# Side-chain changes in a nanobody against a bacterial calcium-binding protein

The starting design was a 117-residue nanobody (VHH), modelled with all three complementarity-determining regions (CDRs) against a calcium-binding protein from Gammaproteobacteria. Every structure and binding outcome here was computed, and none was measured. Residues are numbered sequentially along each chain, without an antibody numbering scheme.

Target sequence: MSSSKNAEIEERIYNDIVVDCYDELERSTGWHCYLDDRLAFPFEAECCQELTVSPLKMKERVVVTGMADQDYCEATMQVQIKWLDRTLAVPLVQLEASSDDVDEETVEAIGDWHYWVEQGYHF

Starting nanobody: QVQLVESGGGLVQAGGSLRLSCAASGIILSENINAWYRQDPGKQRALVARIRGPDRTDYDDSVKGRFTISRDNAKNTVHLQMNSLKPEDTAVYYCNALDLYWRTHYWGQGTQVTVSS

Co-folded model of the target and the binder:
């Protein structure tokens, strides 16, 4: 079943991303640092999930320009996007890489965050 | 307050059909991963079907081709159509929603499905 644990992703999470993290703030900081390092900004993404907290609709394309400030990532990882000549923060979980040109490490890191969310893990 | 309320369970003969429904209040199901789990006596809950969007459904191998998960966003309900039922499908079926923002699981109280031979 697709929600079963993935050993490769689990190893990356607990050995690289949240290693030596003992509370919610440390774990959210670990994720923020990992994503900030591994996502090759800017990159093109596409909305794969509508959320009330975000104006994006399914299939809309955006340019992801950076991580949102760490303070804005305490509940969930958020990224800055360029949208309708504006900059705003949206949850990373609603985005997927939208082209084959997106760097492989970026695609992997986006997938790692989706996995964390889909497993229902808490910081 | 979030509530998930299952309905549609019952007793059915092998080869028959049932349609389970789950009505949600206090959350928007389309902002969640929605799922049906089932629990056999003495075992842990097992995933039966999961839906994140119209093109994003997953099924346990034992139910593929027989069960269909669907969601009605306007009514804020999720359904499990169960066809060609077998005695081994007998279980308590639970509705589940996983919030994609907060990563919180919500569970219904379960509905019994019993398939007699």
């Amino acid at each position: 079943m697709s929600s079963s644990k993935n050993a490769e992703i689990e190893e990356r999470i607990y050995n690289d991303i949240v290693v030596d993290c003992y509370d919610e703030l440390e774990r959210s900081t670990g994720w923020h640092c990992y994503l900030d390092d591994r996502l090759a900004f800017p990159f093109e993404a596409e909305c794969c999930q509508e959320l009330t907290v975000s104006p994006l609709k399914m299939k809309e394309r955006v340019v992801v320009t950076g991580m949102a400030d760490q303070d804005y990532c305490e509940a969930t990882m958020q990224v800055q996007i360029k949208w309708l000549d504006r900059t705003l923060a949206v949850p990373l979980v609603q985005l997927e890489a939208s082209s084959d040109d997106v760097d492989e490490e970026t695609v992997e890191a986006i997938g790692d965050w989706h996995y964390w969310v889909e497993q229902g893990y808490h910081f | 307050q979030v509530q998930l309320v299952e309905s549609g369970g019952g007793l059915v003969q092998a080869g028959g059909s049932l349609r389970l429904s789950c009505a949600a209040s206090g959350i928007i199901l389309s902002e969640n991963i929605n799922a049906w789990y089932r629990q056999d006596p003495g075992k842990q809950r097992a995933l039966v079907a999961r839906i994140r969007g119209p093109d994003r459904t997953d099924y346990d191998d034992s139910v593929k081709g027989r069960f269909t998960i669907s969601r009605d966003n306007a009514k804020n309900t999720v359904h499990l159509q169960m066809n060609s039922l077998k005695p081994e499908d007998t279980a308590v079926y639970y509705c589940n929603a996983l919030d994609l923002y907060w990563r919180t699981h919500y569970w219904g109280q379960g509905t019994q499905v019993t398939v007699s031979s």

CDR1 lay along the target loop around Gln49 and Thr52. In CDR2, Arg52 and Arg56 formed salt bridges with target Glu118 and Glu96, respectively. CDR3 covered a surface including target Ala75, Pro91 and Val117. This design was the first lead, and each variant was made from, and compared with, the current lead.

## Design 1: Glu31→Met, Trp102→Tyr, Thr104→Ser

In CDR1, Glu31 touched target Leu51 and hydrogen-bonded to Thr52. In CDR3, Trp102 rested on target Ala75, while Thr104 had no lasting contact. The variant looked like a far worse binder in the prediction and could not be placed reliably. Methionine cannot reproduce glutamate's hydrogen bonding, though any of the changes may have contributed.

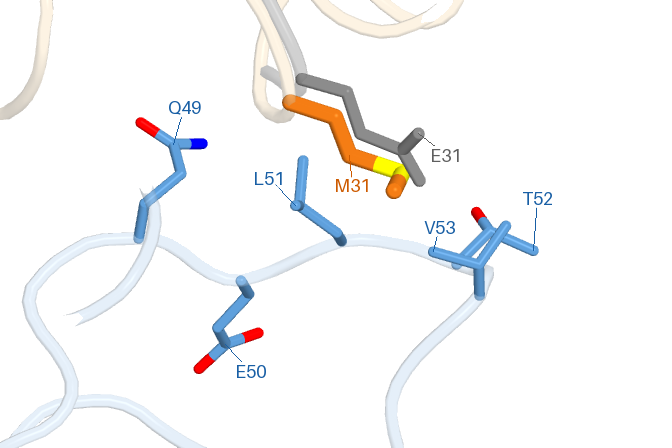
Glu31→Met overlaid on the lead's pose near target Leu51 and Thr52, with the old side chain gray, the new one orange and target residues blue. These views use one predicted model apiece and draw its polar contacts as dashes; some don't hold up in repeat predictions, and the text doesn't count them.

## Design 2: Leu98→Phe

Leu98 of CDR3 lay against target Glu118 and Gly120. Calculations indicated that the change disfavored complex formation. The nanobody shifted, bringing Phe98 to target Cys21 and Glu26, perhaps because the ring was too bulky for the original site.

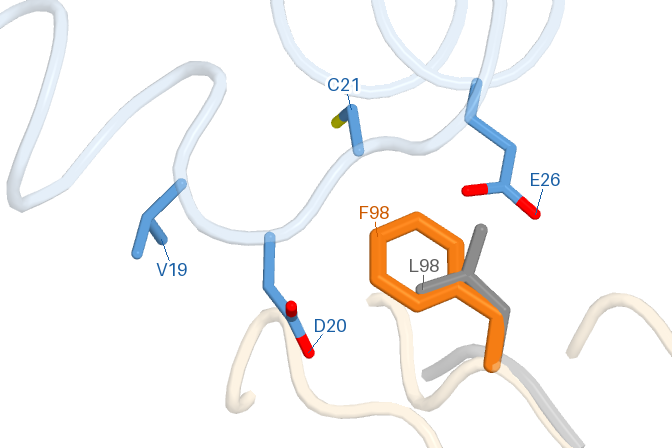
Leu98→Phe near target Cys21 and Glu26, with the lead overlaid on the new pose.

## Design 3: Ser30→Phe, Leu98→Trp, Trp102→Tyr

The backbone of Ser30, in CDR1, hydrogen-bonded to target Gln49. Leu98 touched target Glu118 and Gly120, and Trp102 touched Ala75. Predicted binding moved downward. In an altered pose, Trp98 met target Cys21, Glu26 and Thr29, while Phe30 and Tyr102 found no stable partner. The resemblance to design 2 suggested crowding at position 98.

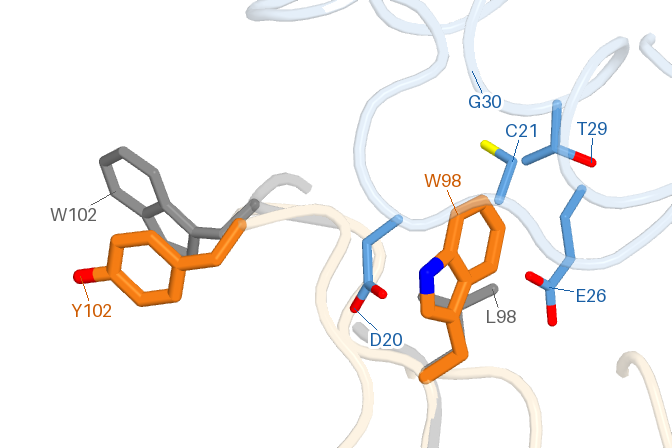
Leu98→Trp and Trp102→Tyr, with target Cys21, Glu26 and Thr29 and the lead overlaid on the new pose.

## Design 4: Asn32→Tyr, Pro54→Ala, Arg103→Gln

Asn32 (CDR1) and Pro54 (CDR2) made no persistent contact. Arg103 (CDR3) hydrogen-bonded to the target backbone at Ala75 and Tyr121 and lay over Val117 and Gly120. The computed effect was about neutral, and the lead was retained. Tyr32 grazed target Gln49, and Ala54 stayed free. Gln103 kept the Val117 and Tyr121 contacts and bonded through its backbone to target His122, suggesting that positive charge was dispensable in this combination.

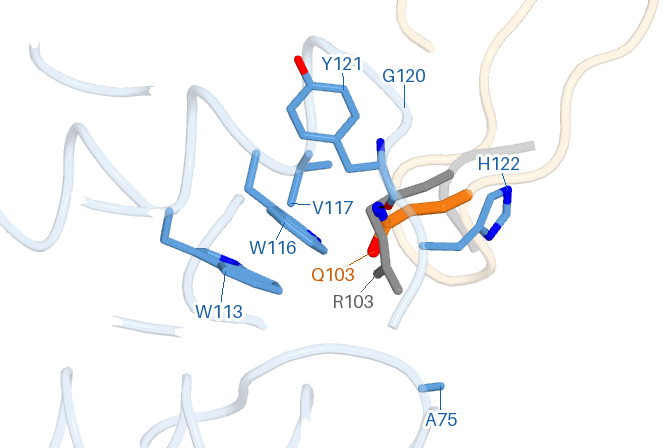
Arg103→Gln beside target Val117, Tyr121 and His122.

## Design 5: Arg56→Leu, Tyr101→Lys, Arg103→His

Arg56 paired with target Glu96, and Arg103 bonded to Ala75 and Tyr121. Tyr101 of CDR3 nestled among target Val53, Ala75, Thr76 and Pro91. With these changes, predicted affinity fell. The nanobody relocated, with Leu56 on target Asp71, His103 on Asp16 and Val19, and Lys101 unengaged. Removing a salt bridge and an aromatic anchor together may have undermined the original pose.

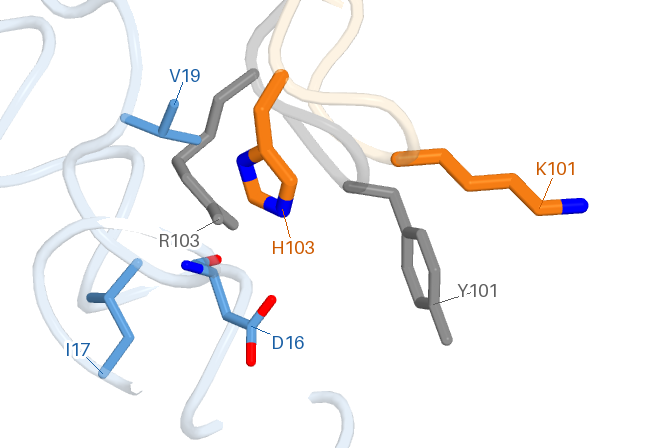
Arg103→His and Tyr101→Lys, with target Asp16 and Val19 and the lead overlaid on the new pose.

## Design 6: Tyr101→Gly

Tyr101 covered target Val53, Ala75, Thr76 and Pro91. The glycine variant looked like a much worse binder in the model, with no dependable pose. Deleting the ring probably left this largely nonpolar patch unfilled and loosened CDR3.

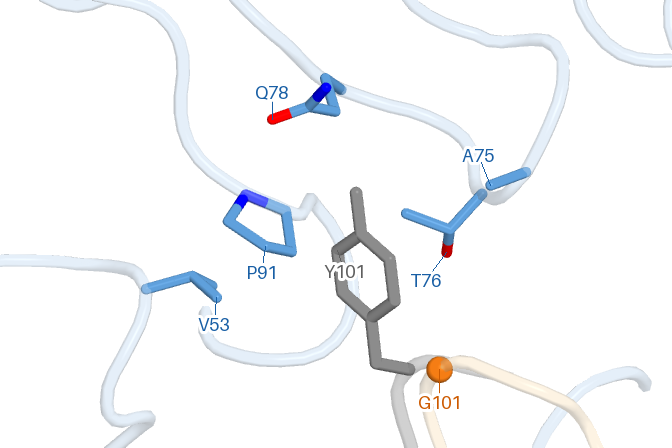
Tyr101→Gly overlaid on the lead's pose near target Val53, Ala75, Thr76 and Pro91.

## Design 7: Arg56→Tyr, Leu100→Asn, Arg103→Tyr

Leu100 of CDR3 touched target Gln49 and Val117, while Arg56 engaged Glu96 and Arg103 engaged Ala75 and Tyr121. Calculations indicated that the changes strongly disfavored complex formation. No convincing pose emerged, and the loss of the arginines could not be separated from the loss of leucine's nonpolar surface.

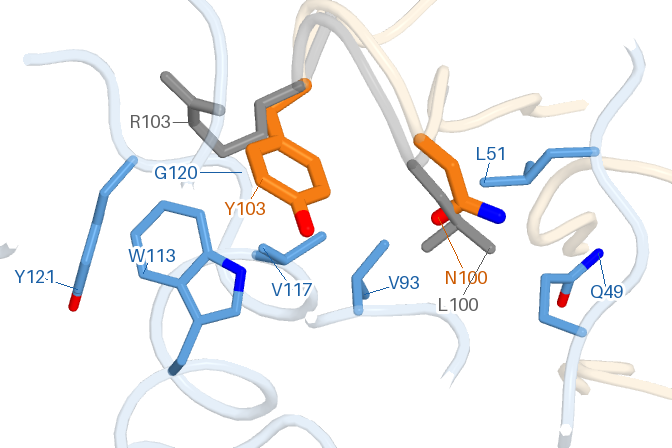
Arg103→Tyr and Leu100→Asn overlaid on the lead's pose near target Gln49, Val117 and Tyr121.

## Design 8: Ser30→Arg, Glu31→Asp, Arg50→Lys

Ser30 bonded to target Gln49, Glu31 engaged Leu51 and Thr52, and Arg50 of CDR2 brushed Ser3 and Glu118. Predicted binding moved upward, and this became the current lead. Arg30 kept the backbone bond and added packing and a salt bridge with target Glu50. Asp31 and Lys50 preserved their predecessors' contacts, and binder Ile28 now touched target Thr52. The new charge pair was a plausible contributor, but no change was tested alone.

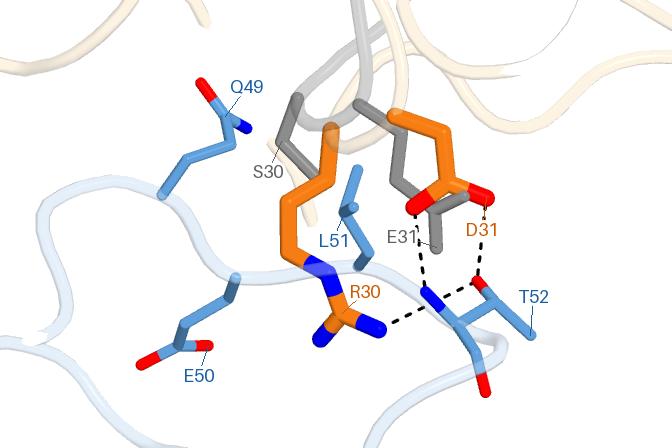
Glu31→Asp and Ser30→Arg along target Gln49, Glu50, Leu51 and Thr52.

## Design 9: Tyr101→Gln, Trp102→Ala, Arg103→Leu

Tyr101 occupied the target's Pro91 patch, Trp102 touched Ala75, and Arg103 bonded to Ala75 and Tyr121 while now also reaching Phe123. The computed effect was highly unfavorable, and the pose was unresolved. CDR3 had probably lost too much with both rings and arginine's hydrogen-bond donors gone.

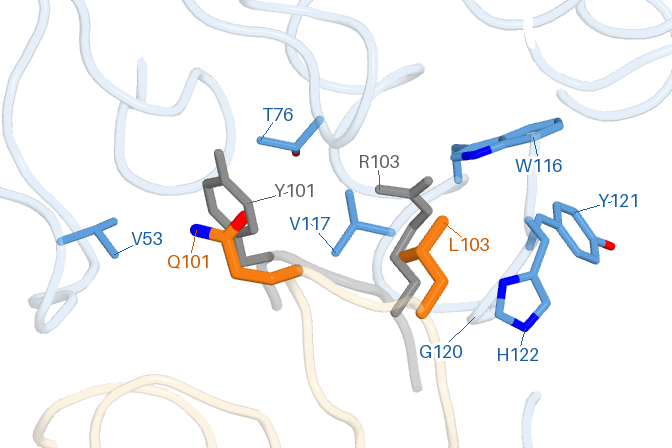
Arg103→Leu and Tyr101→Gln overlaid on the lead's pose near target Val53, Thr76 and Tyr121.

## Design 10: Arg103→Lys

Arg103 bridged the target backbone at Ala75 and Tyr121. With lysine, predicted affinity fell. In a different pose, Lys103 paired with target Glu44 but sat near the like-charged Arg61. Lysine's compact amine may have been a poor substitute for arginine's broad hydrogen-bonding group.

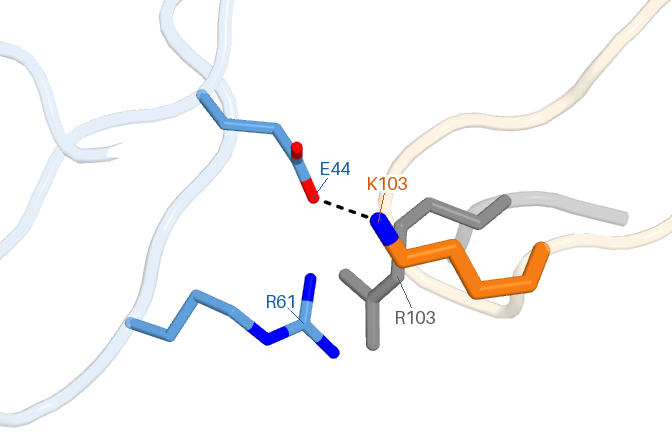
Arg103→Lys near target Glu44 and Arg61, with the lead overlaid on the new pose.

## Design 11: Trp102→Leu

Trp102 rested on target Ala75. The variant looked like a far worse binder in the prediction. Leu102 merely grazed target His122, and packing was lost at binder Ile28, Arg30 and Leu98. New contacts, including a salt bridge from Lys50 to target Glu118, evidently did not compensate. A flat ring may have been needed to seat the loop.

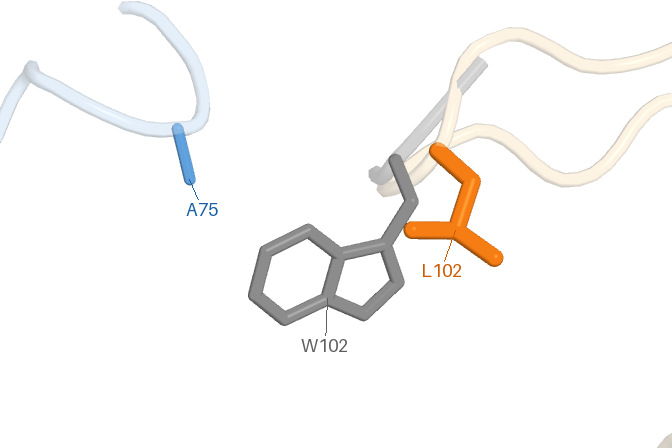
Trp102→Leu beside target Ala75.

## Design 12: Asp31→Arg

Asp31 touched target Leu51 and hydrogen-bonded to Thr52, including its backbone. Calculations indicated that arginine strongly disfavored complex formation, and no reliable pose was found. A long, positive hydrogen-bond donor probably could not fill a role that suited the acceptors aspartate and glutamate.

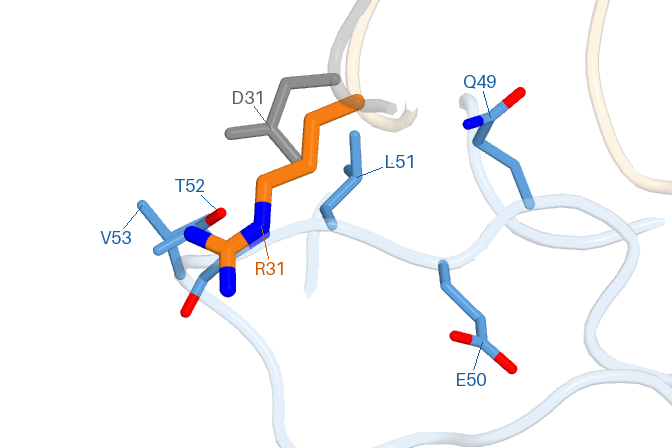
Asp31→Arg overlaid on the lead's pose near target Leu51 and Thr52.

## Design 13: His105→Ser

His105 of CDR3 only skimmed target Gln119 and Gly120. Predicted binding moved upward, and the variant became the current lead. Ser105 made no lasting target contact, so the contacts did not explain the gain.

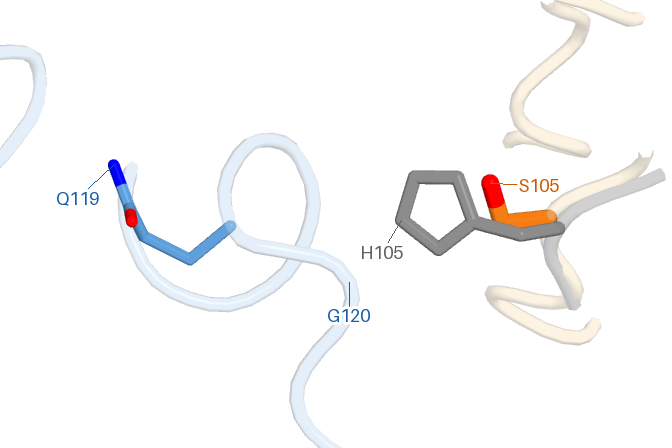
His105→Ser near target Gln119 and Gly120.

## Design 14: Ile33→Met

Ile33 of CDR1 lay against target Glu118. The computed effect was favorable, and the change was carried forward in a new lead. Met33 kept that contact, while binder Ile28 and Leu100 lost contact with target Thr52 and Val93, respectively. An unbranched, flexible chain may have fitted better, although no added contact accounted for the gain.

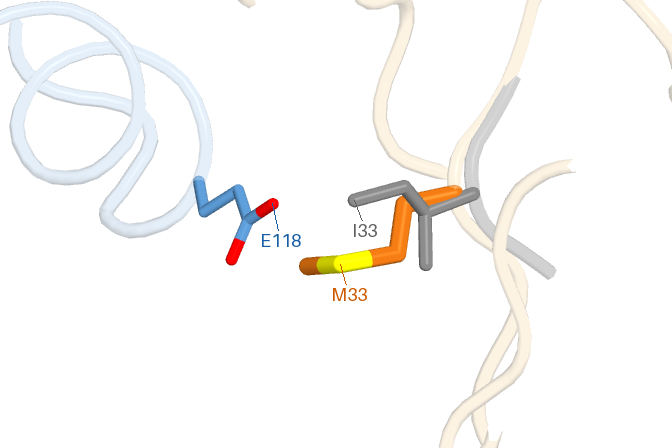
Ile33→Met beside target Glu118.

## Design 15: Arg103→Lys

In the current lead, Arg103 still bonded to the target backbone at Ala75 and Tyr121. Lysine again lowered predicted affinity. This time it stayed at the site, bonding to target Ala75 and, through its own backbone, to His122, while touching Val117 and Tyr121. It lacked the Tyr121 hydrogen bond that both arginine and glutamine had made, which may explain the decline.

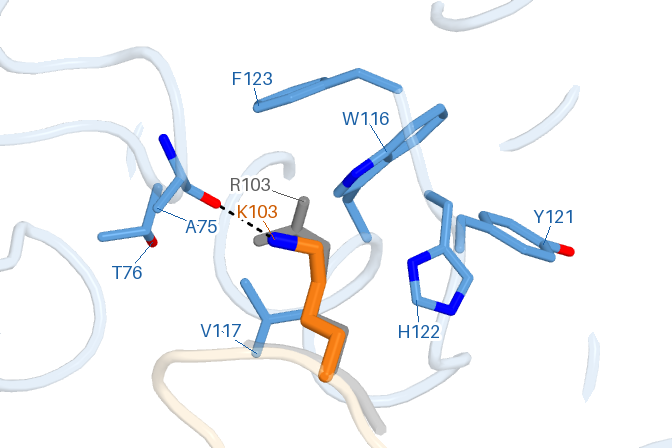
Arg103→Lys among target Ala75, Val117, Tyr121 and His122.

## Design 16: Met33→Pro, Arg52→Phe, Trp102→Asp

Met33 touched target Glu118, and Trp102 touched Ala75. Arg52 paired with target Glu118 and hydrogen-bonded to Gln49, His114 and the Val93 backbone. The variant looked like a much worse binder in the model and had no credible pose. Phenylalanine could not sustain that polar network, but proline's rigidity or the missing tryptophan might equally have mattered.

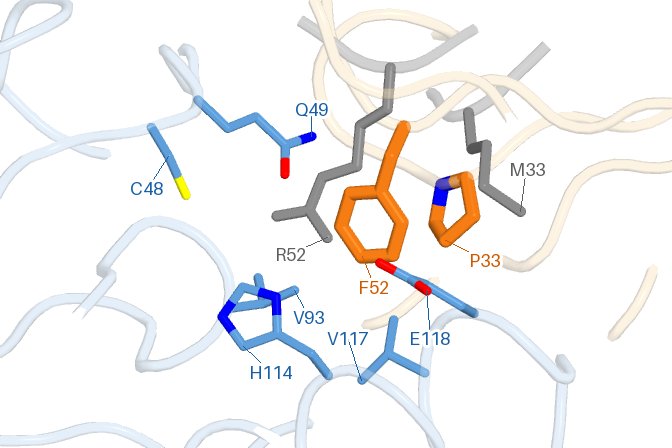
Arg52→Phe and Met33→Pro near target Gln49, Val93, His114 and Glu118.

## Design 17: Trp102→Phe

Trp102 lay on target Ala75. Calculations indicated that the change was roughly neutral toward complex formation, and the lead was kept. Phe102 maintained the contact, although binder Arg30 lost a hydrogen bond to target Thr52. Set against leucine, this suggested that an aromatic face mattered more than tryptophan's full size.

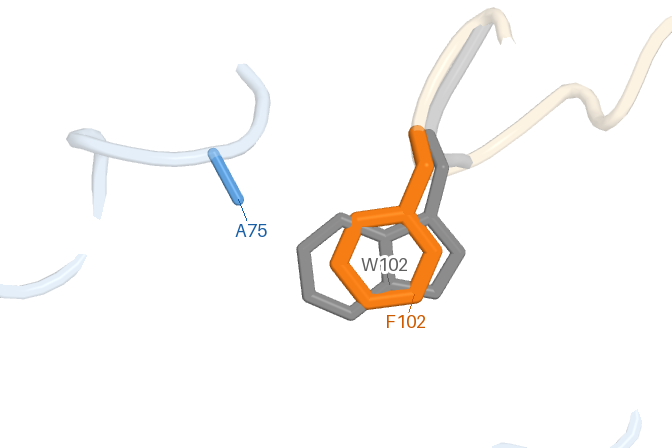
Trp102→Phe beside target Ala75.

## Design 18: Leu100→Gly

Leu100 touched target Gln49 and Val117. Predicted binding moved sharply downward, and the nanobody could not be positioned with confidence. Glycine probably left a gap and made the loop more flexible.

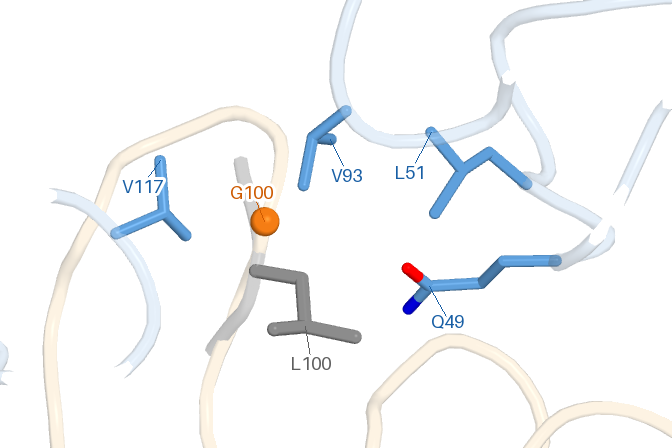
Leu100→Gly overlaid on the lead's pose near target Gln49 and Val117.

## Design 19: Met33→His, Pro54→Trp, Tyr101→Leu

Met33 touched target Glu118, Pro54 was unengaged, and Tyr101 covered Val53, Ala75, Thr76 and Pro91. The computed effect was unfavorable. His33 hydrogen-bonded to target Glu118, Trp54 reached Glu50 and Met58, and Lys50 gained a salt bridge to Glu118. However, Leu101 retained only target Pro91, Arg52 released Gln49, and Arg30 lost its bond to Thr52. These losses may have outweighed the additions.

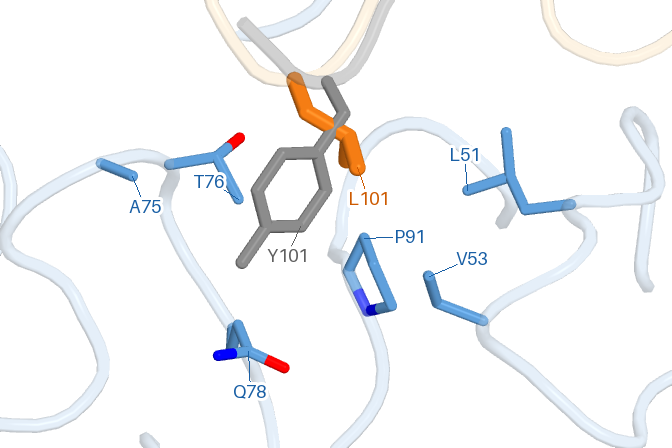
Tyr101→Leu near target Val53, Ala75, Thr76 and Pro91.

## The resulting nanobody

Design 14 was the best overall, carrying Ser30→Arg, Glu31→Asp, Ile33→Met, Arg50→Lys and His105→Ser. It was predicted to bind far better than the starting design, with a confidently modelled interface. Arg30 lay against target Glu50 and hydrogen-bonded to Gln49 and Thr52, although its salt bridge was no longer evident. Framework residues Tyr37 and Leu47 touched target Met1 and Ser3, respectively.

Final sequence: QVQLVESGGGLVQAGGSLRLSCAASGIILRDNMNAWYRQDPGKQRALVAKIRGPDRTDYDDSVKGRFTISRDNAKNTVHLQMNSLKPEDTAVYYCNALDLYWRTSYWGQGTQVTVSS

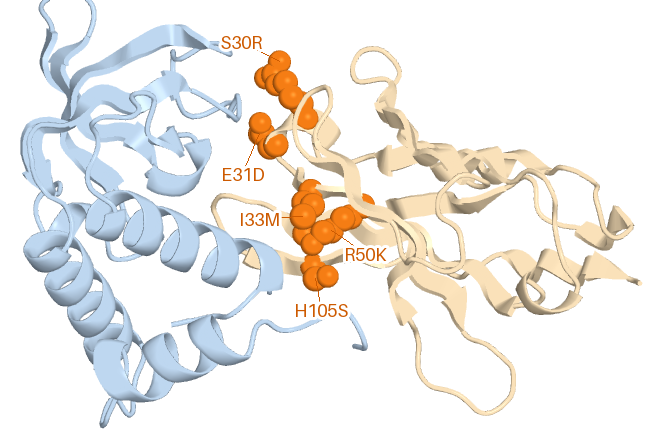
The final complex, with the target pale blue, the nanobody pale orange and side chains that differ from the start shown as orange spheres.

## What the target wants from a binder

In CDR3, the predictions favored leucine at 98 against target Glu118 and Gly120, leucine at 100 against Val117, and tyrosine at 101 over the Val53–Pro91 patch. Position 102 accepted tryptophan or phenylalanine on target Ala75. Position 103 favored a side chain that hydrogen-bonded to the target's Tyr121 backbone, namely arginine or, in one combination, glutamine. Serine was preferred to histidine at 105.

In CDR1, they favored an acidic residue at 31 facing target Thr52, methionine at 33 against Glu118, and arginine at 30 near Glu50, though the last was tested only with other changes. In CDR2, Arg52 and Arg56 complemented target Glu118 and Glu96 and appeared worth keeping, although neither was changed alone.

The predictions argued against large rings at 98, glycine at 100 or 101, leucine at 102, lysine at 103 and arginine at 31. They also disfavored gaining contacts elsewhere at the expense of the aromatic packing in CDR3.